A methionine in a loop of the target, a DUF3347 domain-containing protein, lies at the heart of the site we are about to explore. The binder is a nanobody, and residues are numbered sequentially along each chain rather than by an antibody scheme. Every structure and effect described here comes from computer prediction, and none has been measured.

Here is the target: MNRIRMILACFLLAGASISSAQQKIQLNHDHSKMEKKQVLVEFSDENVAEAYENYAHLKNDLVGSNPGDAKKAAMMLGKALAKIEGVETALAVSTQIAETDDLQSQRKTFSQLSEAMEPIVRRSIKSGKIYKDFCPMAFNEGAYWLSSIEDIRNPYYGARMLNCGKVEEIIK

And here is the starting nanobody: EVQLVESGGGLVQTGDSLRLSCAASGSNSVFIGMAWFRQAPGKQRELVARVFRDGDKEYADFAKVRFTISRDTAKQTVYLQMSSLRPEDTAVYYCAVALGSNSYWGQGTQVTVSS

A model of the two together, with the target as the first chain:
């Protein structure tokens, strides 16, 4: 009952900006632990911080098997990367993700993006931890991703193999 | 703990069929994914087929027409039915399963397809 009322209240405030902002707040409230963990990771370059935030949104969209949202997150990631020098590979592969609605293609390209993002976050991380996760069953020879949380949430298979993976390295 | 026993490999001729089996022991839990991979000498390991807990399946392009993955959950067993075998299918075939955060791999079974 209360959960339904909160959702309906967000939608009933149909001054469109409020309902969209209220839905984001509702979703962010469900993700409050994740947002708090993301705030705990600091970068020396604020453009890298913005890029990593969009990378993390993209990862979560792929975990949730949401290709439309993943496309939007990849577009925002590309805009952030464009402000950073020396990130041409990451920019190119984020653009490829933003140009397709095909979830399998997005996930395959996301493995390339994760490898390209690693040196970017590694050289700029100031405090906190980023987990470098690995699933050996992903694709042919396994695949990596980066996460601000220790829990394994596989972006390559989502709910089908959500916990497939292990922390291979902690970047700090 | 989890052990995988592969069987059904061998030497066959072009055009033959083979059925690979992989029996898992050491856990009564339902695996979230079961898969076959293969590796030919000098080549990269590649996915052949996977079946998820929900029954959905994934095939490599080379396998979509000629190979069928299936599982028997009661026996904790995954199968690979291979038909119309070609010399290019010669490889060591590996079974892999996912349980929670872990993956487990078999020792492999050799499939050799002669001309």
């Amino acid at each position: 009952m209360n959960r339904i009322r909160m959702i309906l209240a967000c939608f009933l405030l149909a001054g469109a900006s409020i309902s969209s902002a209220q839905q984001k707040i509702q979703l962010n409230h469900d993700h409050s632990k994740m947002e708090k963990k993301q705030v705990l990771v600091e970068f020396s370059d604020e453009n890298v911080a913005e890029a990593y935030e969009n990378y993390a949104h993209l990862k979560n969209d792929l975990v949730g098997s949401n290709p439309g949202d993943a496309k939007k997150a990849a577009m925002m990631l590309g805009k952030a990367l464009a402000k950073i020098e020396g990130v041409e590979t990451a920019l190119a592969v984020s653009t490829q993700i933003a140009e397709t609605d095909d979830l399998q293609s997005q996930r395959k390209t996301f493995s390339q993006l994760s490898e390209a993002m690693e040196p970017i976050v590694r050289r700029s991380i100031k405090s906190g931890k980023i987990y470098k996760d690995f699933c050996p069953m992903a694709f042919n020879e396994g695949a990596y991703w980066l996460s601000s949380i220790e829990d394994i949430r596989n972006p390559y298979y989502g709910a089908r193999m959500l916990n497939c993976g292990k922390v291979e390295e902690i970047i700090k | 703990e989890v052990q995988l026993v592969e069987s059904g490999g061998g030497l066959v001729q072009t055009g033959d069929s083979l059925r690979l089996s992989c029996a898992a022991s050491g856990s009564n839990s339902v695996f979230i994914g079961m898969a076959w991979f293969r590796q030919a000498p000098g080549k990269q390991r590649e996915l052949v087929a996977r079946v998820f807990r929900d029954g959905d399946k994934e095939y490599a392009d080379f396998a979509k027409v000629r190979f069928t993955i299936s599982r028997d959950t009661a026996k904790q067993t995954v199968y690979l039915q291979m038909s119309s075998l070609r010399p290019e299918d010669t490889a060591v075939y590996y079974c892999a399963v996912a349980l929670g955060s872990n993956s487990y791999w078999g020792q492999g079974t050799q499939v050799t397809v002669s001309s």

That methionine is the target's Met137, and the binder's Phe37, Ala98 and Ser103 gather around it. The binder's framework meets the target's Pro136, Asn140 and Glu141. CDR2 lies against the target's Tyr157, Arg160 and Met161, while CDR3 makes backbone hydrogen bonds with its Asn163 and Gly165. Each candidate carries one or more substitutions in the binder and is compared with the running best, initially this starting design.

Compare the isoleucine 32 to aspartate candidate with the running best: which is predicted to bind more tightly? The candidate, so Asp32 is carried forward. In CDR1, isoleucine rests against the target's Met161, whereas aspartate only grazes Met161 and Arg160. A negative charge near that arginine may be favorable, but no salt bridge appears, so the contacts do not fully explain the gain.

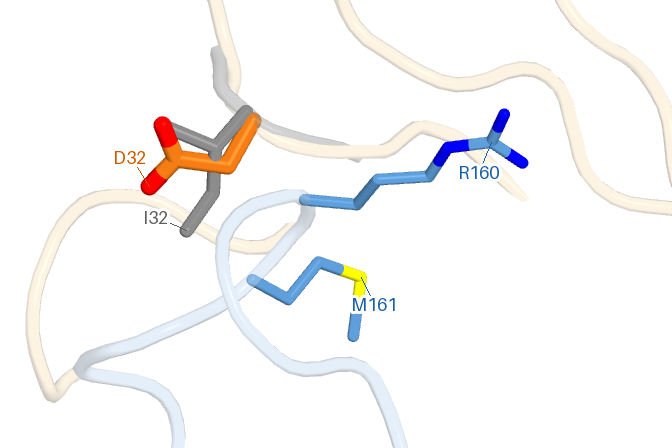
Isoleucine 32 to aspartate beside the target's Arg160 and Met161, with the old side chain gray, the new one orange and target residues blue. Here and below, any dashes link polar atoms that lie close in one sampled model; only those that persist from model to model count as bonds in the text.

Relative to the running best, is a candidate with aspartate 32 to lysine and alanine 98 to leucine predicted to be a tighter or a looser binder? Far looser, and we keep neither substitution. The model can no longer place the binder with confidence. Lysine would bring positive charge toward the target's Arg160, and leucine would add bulk where CDR3's small Ala98 fits against the target's Met137 and Met161. Either could be responsible.

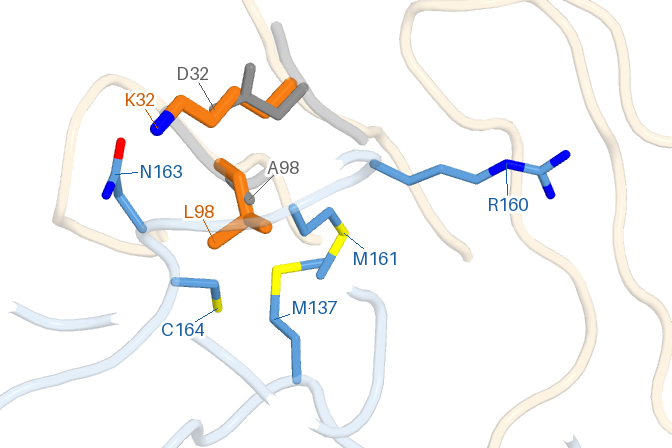
Aspartate 32 to lysine and alanine 98 to leucine, laid onto the earlier pose, with the target's Met137, Arg160, Met161, Asn163 and Cys164.

Does asparagine 102 to proline show enhanced predicted affinity? No, greatly diminished, and the running best stands. Asn102, in CDR3, hydrogen-bonds to the target's Lys166, while the proline candidate has no reliable pose. Proline lacks a polar side chain and constrains the backbone, and both could matter in this loop.

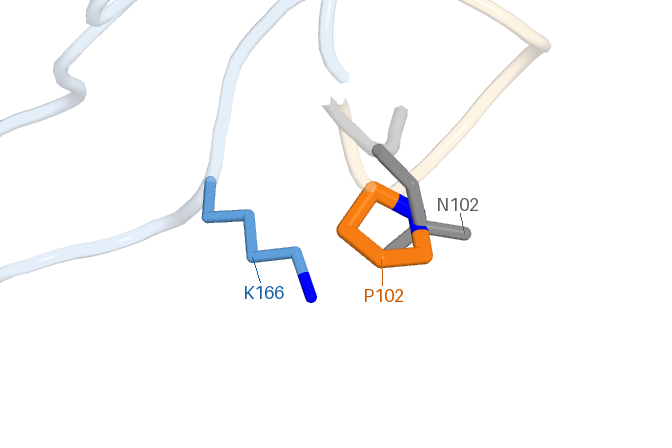
Asparagine 102 to proline, laid onto the earlier pose, near the target's Lys166.

Does glutamate 58 to arginine render the binder less effective in the prediction? Yes, much less, so glutamate stays. This CDR2 residue only brushes the target's Gln104 and Tyr157, but arginine puts a positive charge close to the target's Arg160. Repulsion is a plausible cause. Farther away, the binder's Gln44 also loses its hydrogen bond to the target's Glu141.

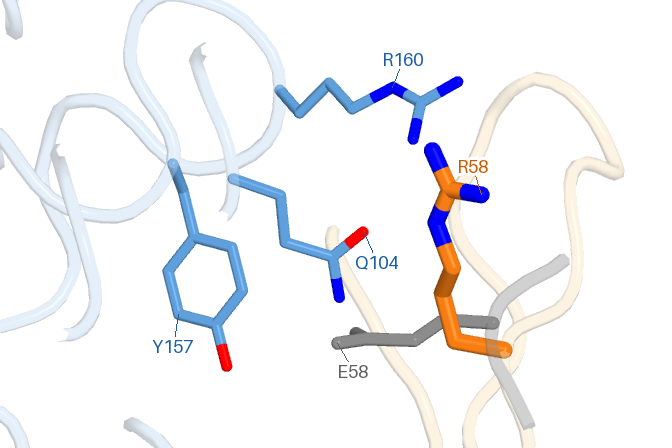
Glutamate 58 to arginine with the target's Gln104, Tyr157 and Arg160.

Is predicted binding enhanced by serine 101 to asparagine? Yes, and this candidate becomes the running best. Before the substitution, CDR3's Ser101 pairs backbone to backbone with the target's Asn163. Asparagine keeps that pairing, extends it to the target's Gly165, and adds a further hydrogen bond to the backbone of Asn163. A compact amide seems well suited to this stretch of exposed main chain.

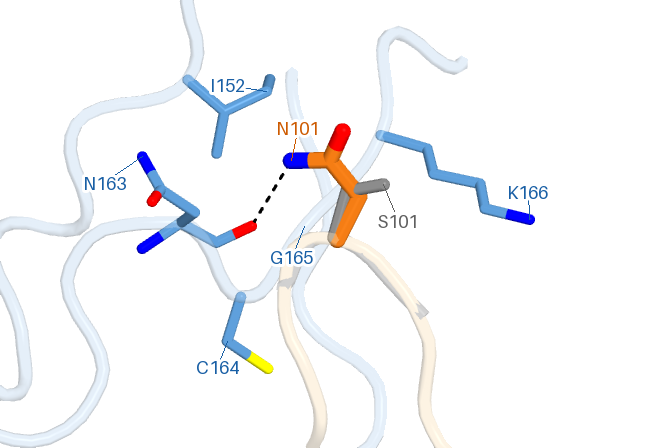
Serine 101 to asparagine beside the target's Ile152 and Asn163 through Lys166.

Briefly, what do arginine 50 to glycine and asparagine 101 to tryptophan together do to predicted binding? They impair it severely, and both are dropped. Arg50, in CDR2, hydrogen-bonds to the backbone of the target's Met137 and both bonds to and lies against its Tyr157. Glycine has no side chain for that work, while tryptophan puts a large ring in place of the amide at 101. No dependable pose emerges, and we cannot divide the blame.

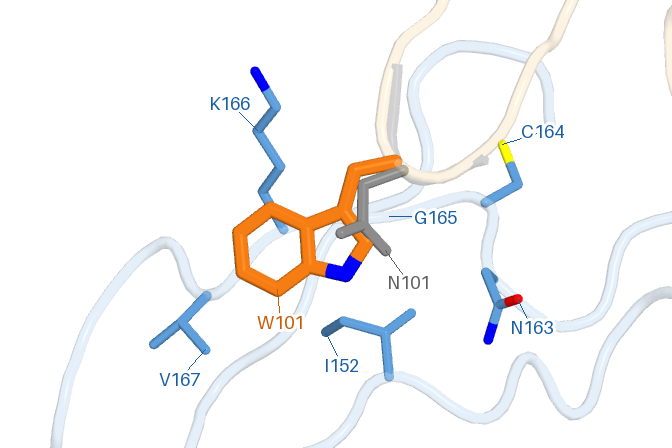
Asparagine 101 to tryptophan, laid onto the earlier pose, with the target's Ile152 and Asn163 through Val167.

Set alanine 35 to leucine beside the running best: which is expected to bind more tightly? The running best, by a wide margin, so alanine remains. Ala35, in CDR1, makes only glancing contact with the target's Met137, and with leucine the binder's placement becomes uncertain. What looks like spare room may be too small for a branched side chain.

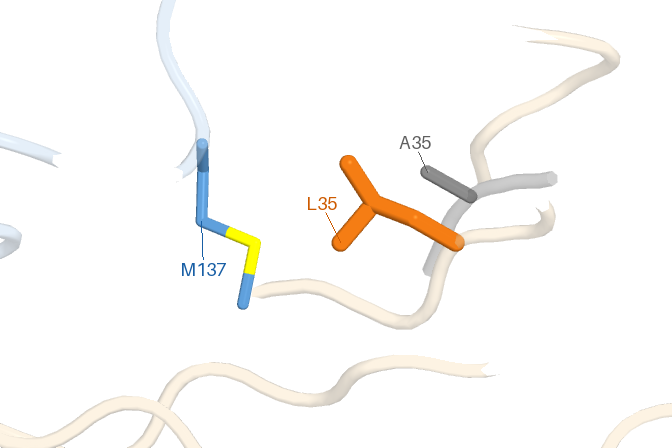
Alanine 35 to leucine next to the target's Met137.

Is the asparagine 101 to tyrosine candidate modelled as a tighter or a looser binder? Looser, and we keep asparagine. Tyrosine leans on the target's Ile152 and Asn163, but the hydrogen bonds to Asn163 and Gly165 disappear. The binder's neighboring Asn102 also loses its bond to the target's Lys166. Ring packing appears to be a poor trade for this polar network.

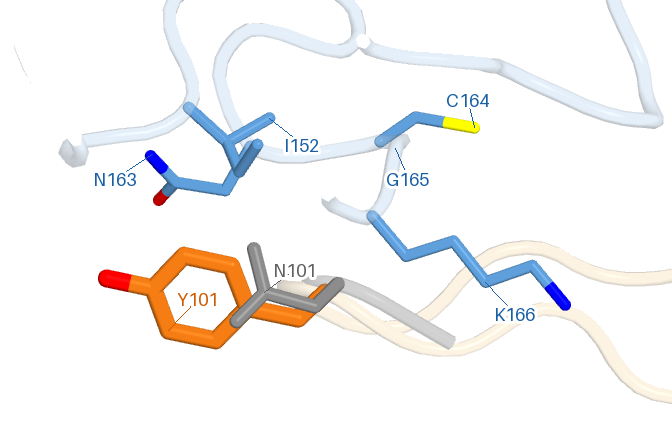
Asparagine 101 to tyrosine with the target's Ile152 and Asn163 through Lys166.

Do phenylalanine 52 to methionine and glycine 100 to asparagine together enhance computed affinity? No, it falls sharply, and the running best is unchanged. In CDR2, Phe52 sits against the target's Tyr157, Arg160 and Met161. In CDR3, Gly100 pairs with the backbone of the target's Cys164. The candidate has no trustworthy pose, which might reflect the loss of a flat aromatic surface, the loss of glycine's backbone freedom, or both.

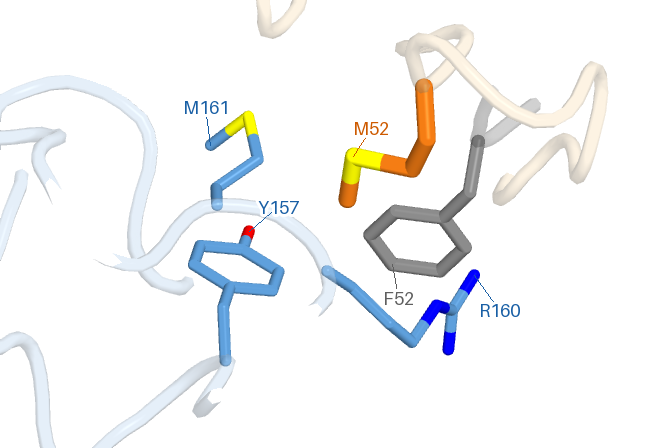
Phenylalanine 52 to methionine among the target's Tyr157, Arg160 and Met161.

Is asparagine 102 to glycine predicted to make the binder less effective? Yes, far less, so it is set aside. As with proline, the side chain that bonds to the target's Lys166 is gone, and the model cannot settle on a pose. Since a rigid and a flexible replacement fare alike, that missing polar contact is a reasonable common explanation.

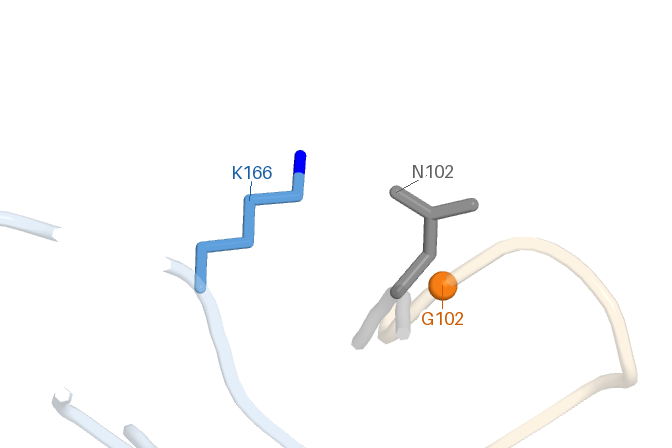
Asparagine 102 to glycine, laid onto the earlier pose, near the target's Lys166.

Is modelled binding enhanced by aspartate 32 to tyrosine? No, it is greatly diminished, and aspartate stays. Where aspartate only skims the target's Arg160 and Met161, tyrosine presses on Met161 and Cys164 and hydrogen-bonds to the Cys164 backbone. These richer contacts do not explain the outcome. Perhaps small size and negative charge count for more here.

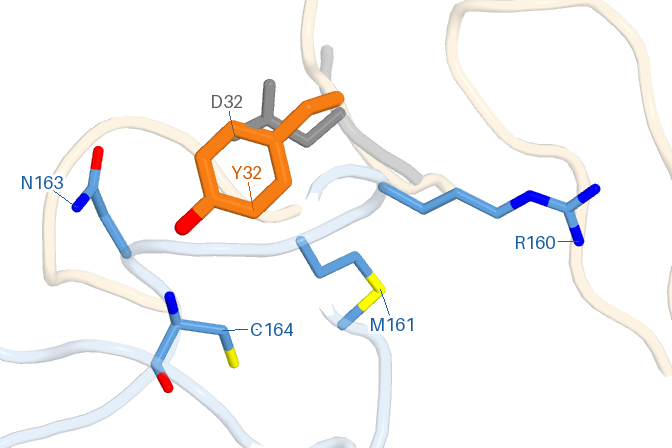
Aspartate 32 to tyrosine with the target's Arg160, Met161, Asn163 and Cys164.

In brief, how do arginine 53 to lysine and asparagine 102 to aspartate affect predicted binding? They improve it, and both enter the running best. At 53, in CDR2, neither side chain keeps a lasting contact with the target. At 102, the hydrogen bond to the target's Lys166 becomes a salt bridge, with little change in side-chain shape. That makes aspartate the likelier contributor, although no candidate separates the substitutions.

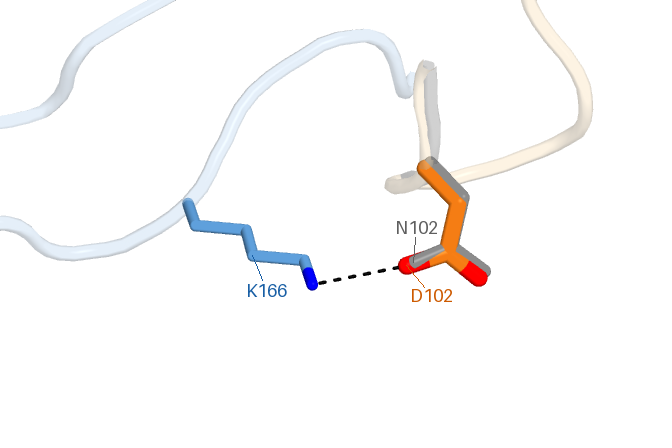
Asparagine 102 to aspartate beside the target's Lys166.

Compare valine 30 to isoleucine with the running best: which has the tighter predicted binding? Neither; they look about equivalent, so we retain valine. This CDR1 position has no persistent contact with the target in either form. The binder's Asn101 gains a hydrogen bond to the backbone of the target's Gly165, without evident benefit.

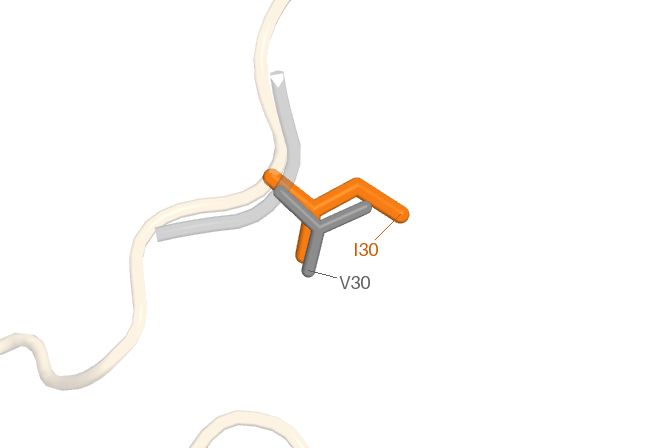
Valine 30 to isoleucine, with no target residue near enough to draw.

Should we expect asparagine 28 to threonine to give a tighter or a looser binder? Neither; predicted affinity roughly matches the running best, which stands. Again, both CDR1 side chains stay clear of the target. Elsewhere the binder's Asp56 settles against the target's Arg160, apparently to little effect.

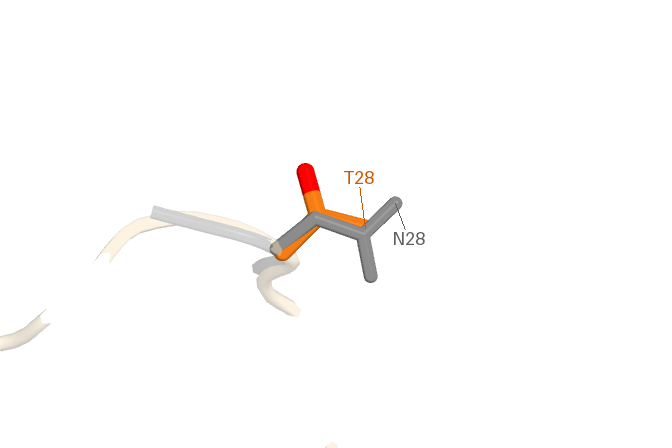
Asparagine 28 to threonine, with no target residue close enough to be shown.

Does glutamate 58 to lysine show enhanced affinity in the model? No, diminished, and glutamate is kept. Its light touch on the target's Gln104 and Tyr157 gives way to a positive charge near Arg160, as it did with arginine, which strengthens the case for repulsion. The binder's Asp54 gains a salt bridge to Arg160 and its Asp56 packs there, but its Ala96 loses contact with the target's Met137.

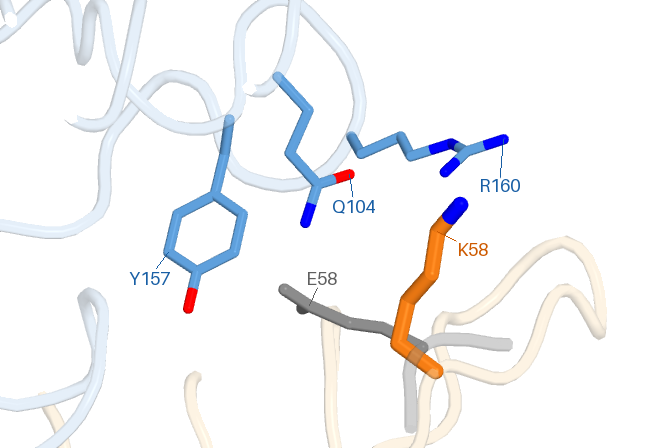
Glutamate 58 to lysine with the target's Gln104, Tyr157 and Arg160.

Does aspartate 102 to glutamine render the binder less effective, as computed? Yes, far less, so aspartate remains. The salt bridge to the target's Lys166 vanishes, and glutamine finds no stable partner. Next door, the binder's Asn101 loses its backbone pairing with the target's Gly165 and its packing on Lys166, while the binder's Asp56 gains packing on the target's Arg160. Neutral asparagine did reach the lysine, so glutamine's extra length may matter as well as its lack of charge.

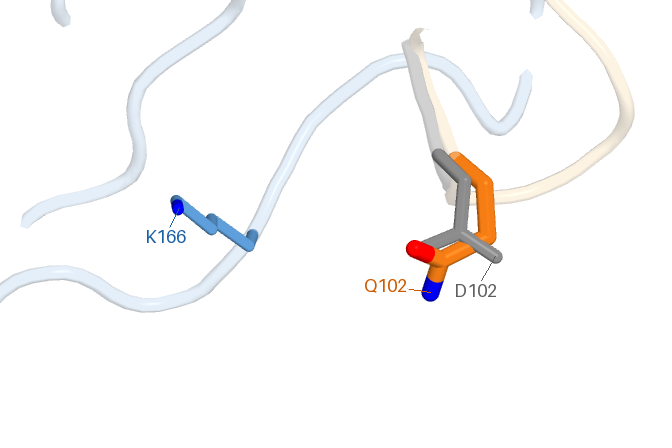
Aspartate 102 to glutamine near the target's Lys166.

The best design overall therefore carries isoleucine 32 to aspartate, arginine 53 to lysine, serine 101 to asparagine and asparagine 102 to aspartate. It is predicted to bind far better than the start, with a confidently modelled interface.

Its sequence is: EVQLVESGGGLVQTGDSLRLSCAASGSNSVFDGMAWFRQAPGKQRELVARVFKDGDKEYADFAKVRFTISRDTAKQTVYLQMSSLRPEDTAVYYCAVALGNDSYWGQGTQVTVSS

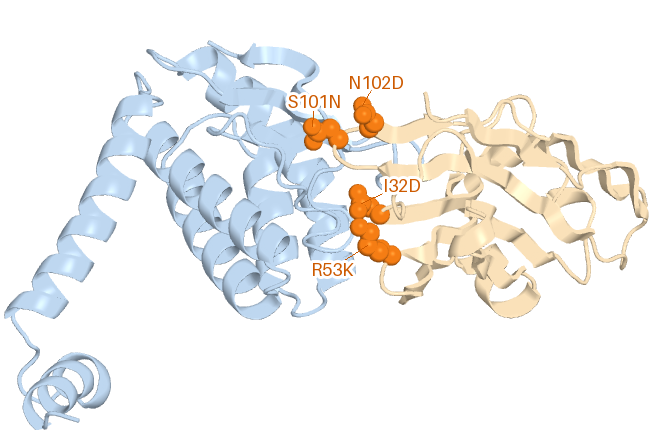
The final complex, with the target pale blue, the binder pale orange and the side chains that differ from the start as orange spheres.

What, then, does this target want? The predictions favor short polar residues in CDR3: asparagine at 101 for the backbone of the target's Asn163 and Gly165, and aspartate at 102 for its Lys166. Near the target's Arg160 and Met161, they favor acidic side chains at binder positions 32 and 58, alongside the salt bridge from the binder's Asp56. Around the target's Met137, the favored design keeps small alanines at 35, 96 and 98.

The binder's Arg50, Phe52 and Gly100 also carry the interface, though they, like Ala98, are changed only in pairs. Its framework residues Phe37, Gln44, Arg45, Leu47 and Trp105 hold the target's loop from Pro136 to Glu141 and remain untested. Conservative changes at 28 and 30 make little difference. The predictions argue against positive charge at 58, leucine at 35, tyrosine at 32 or 101, and any residue at 102 that cannot engage the target's Lys166.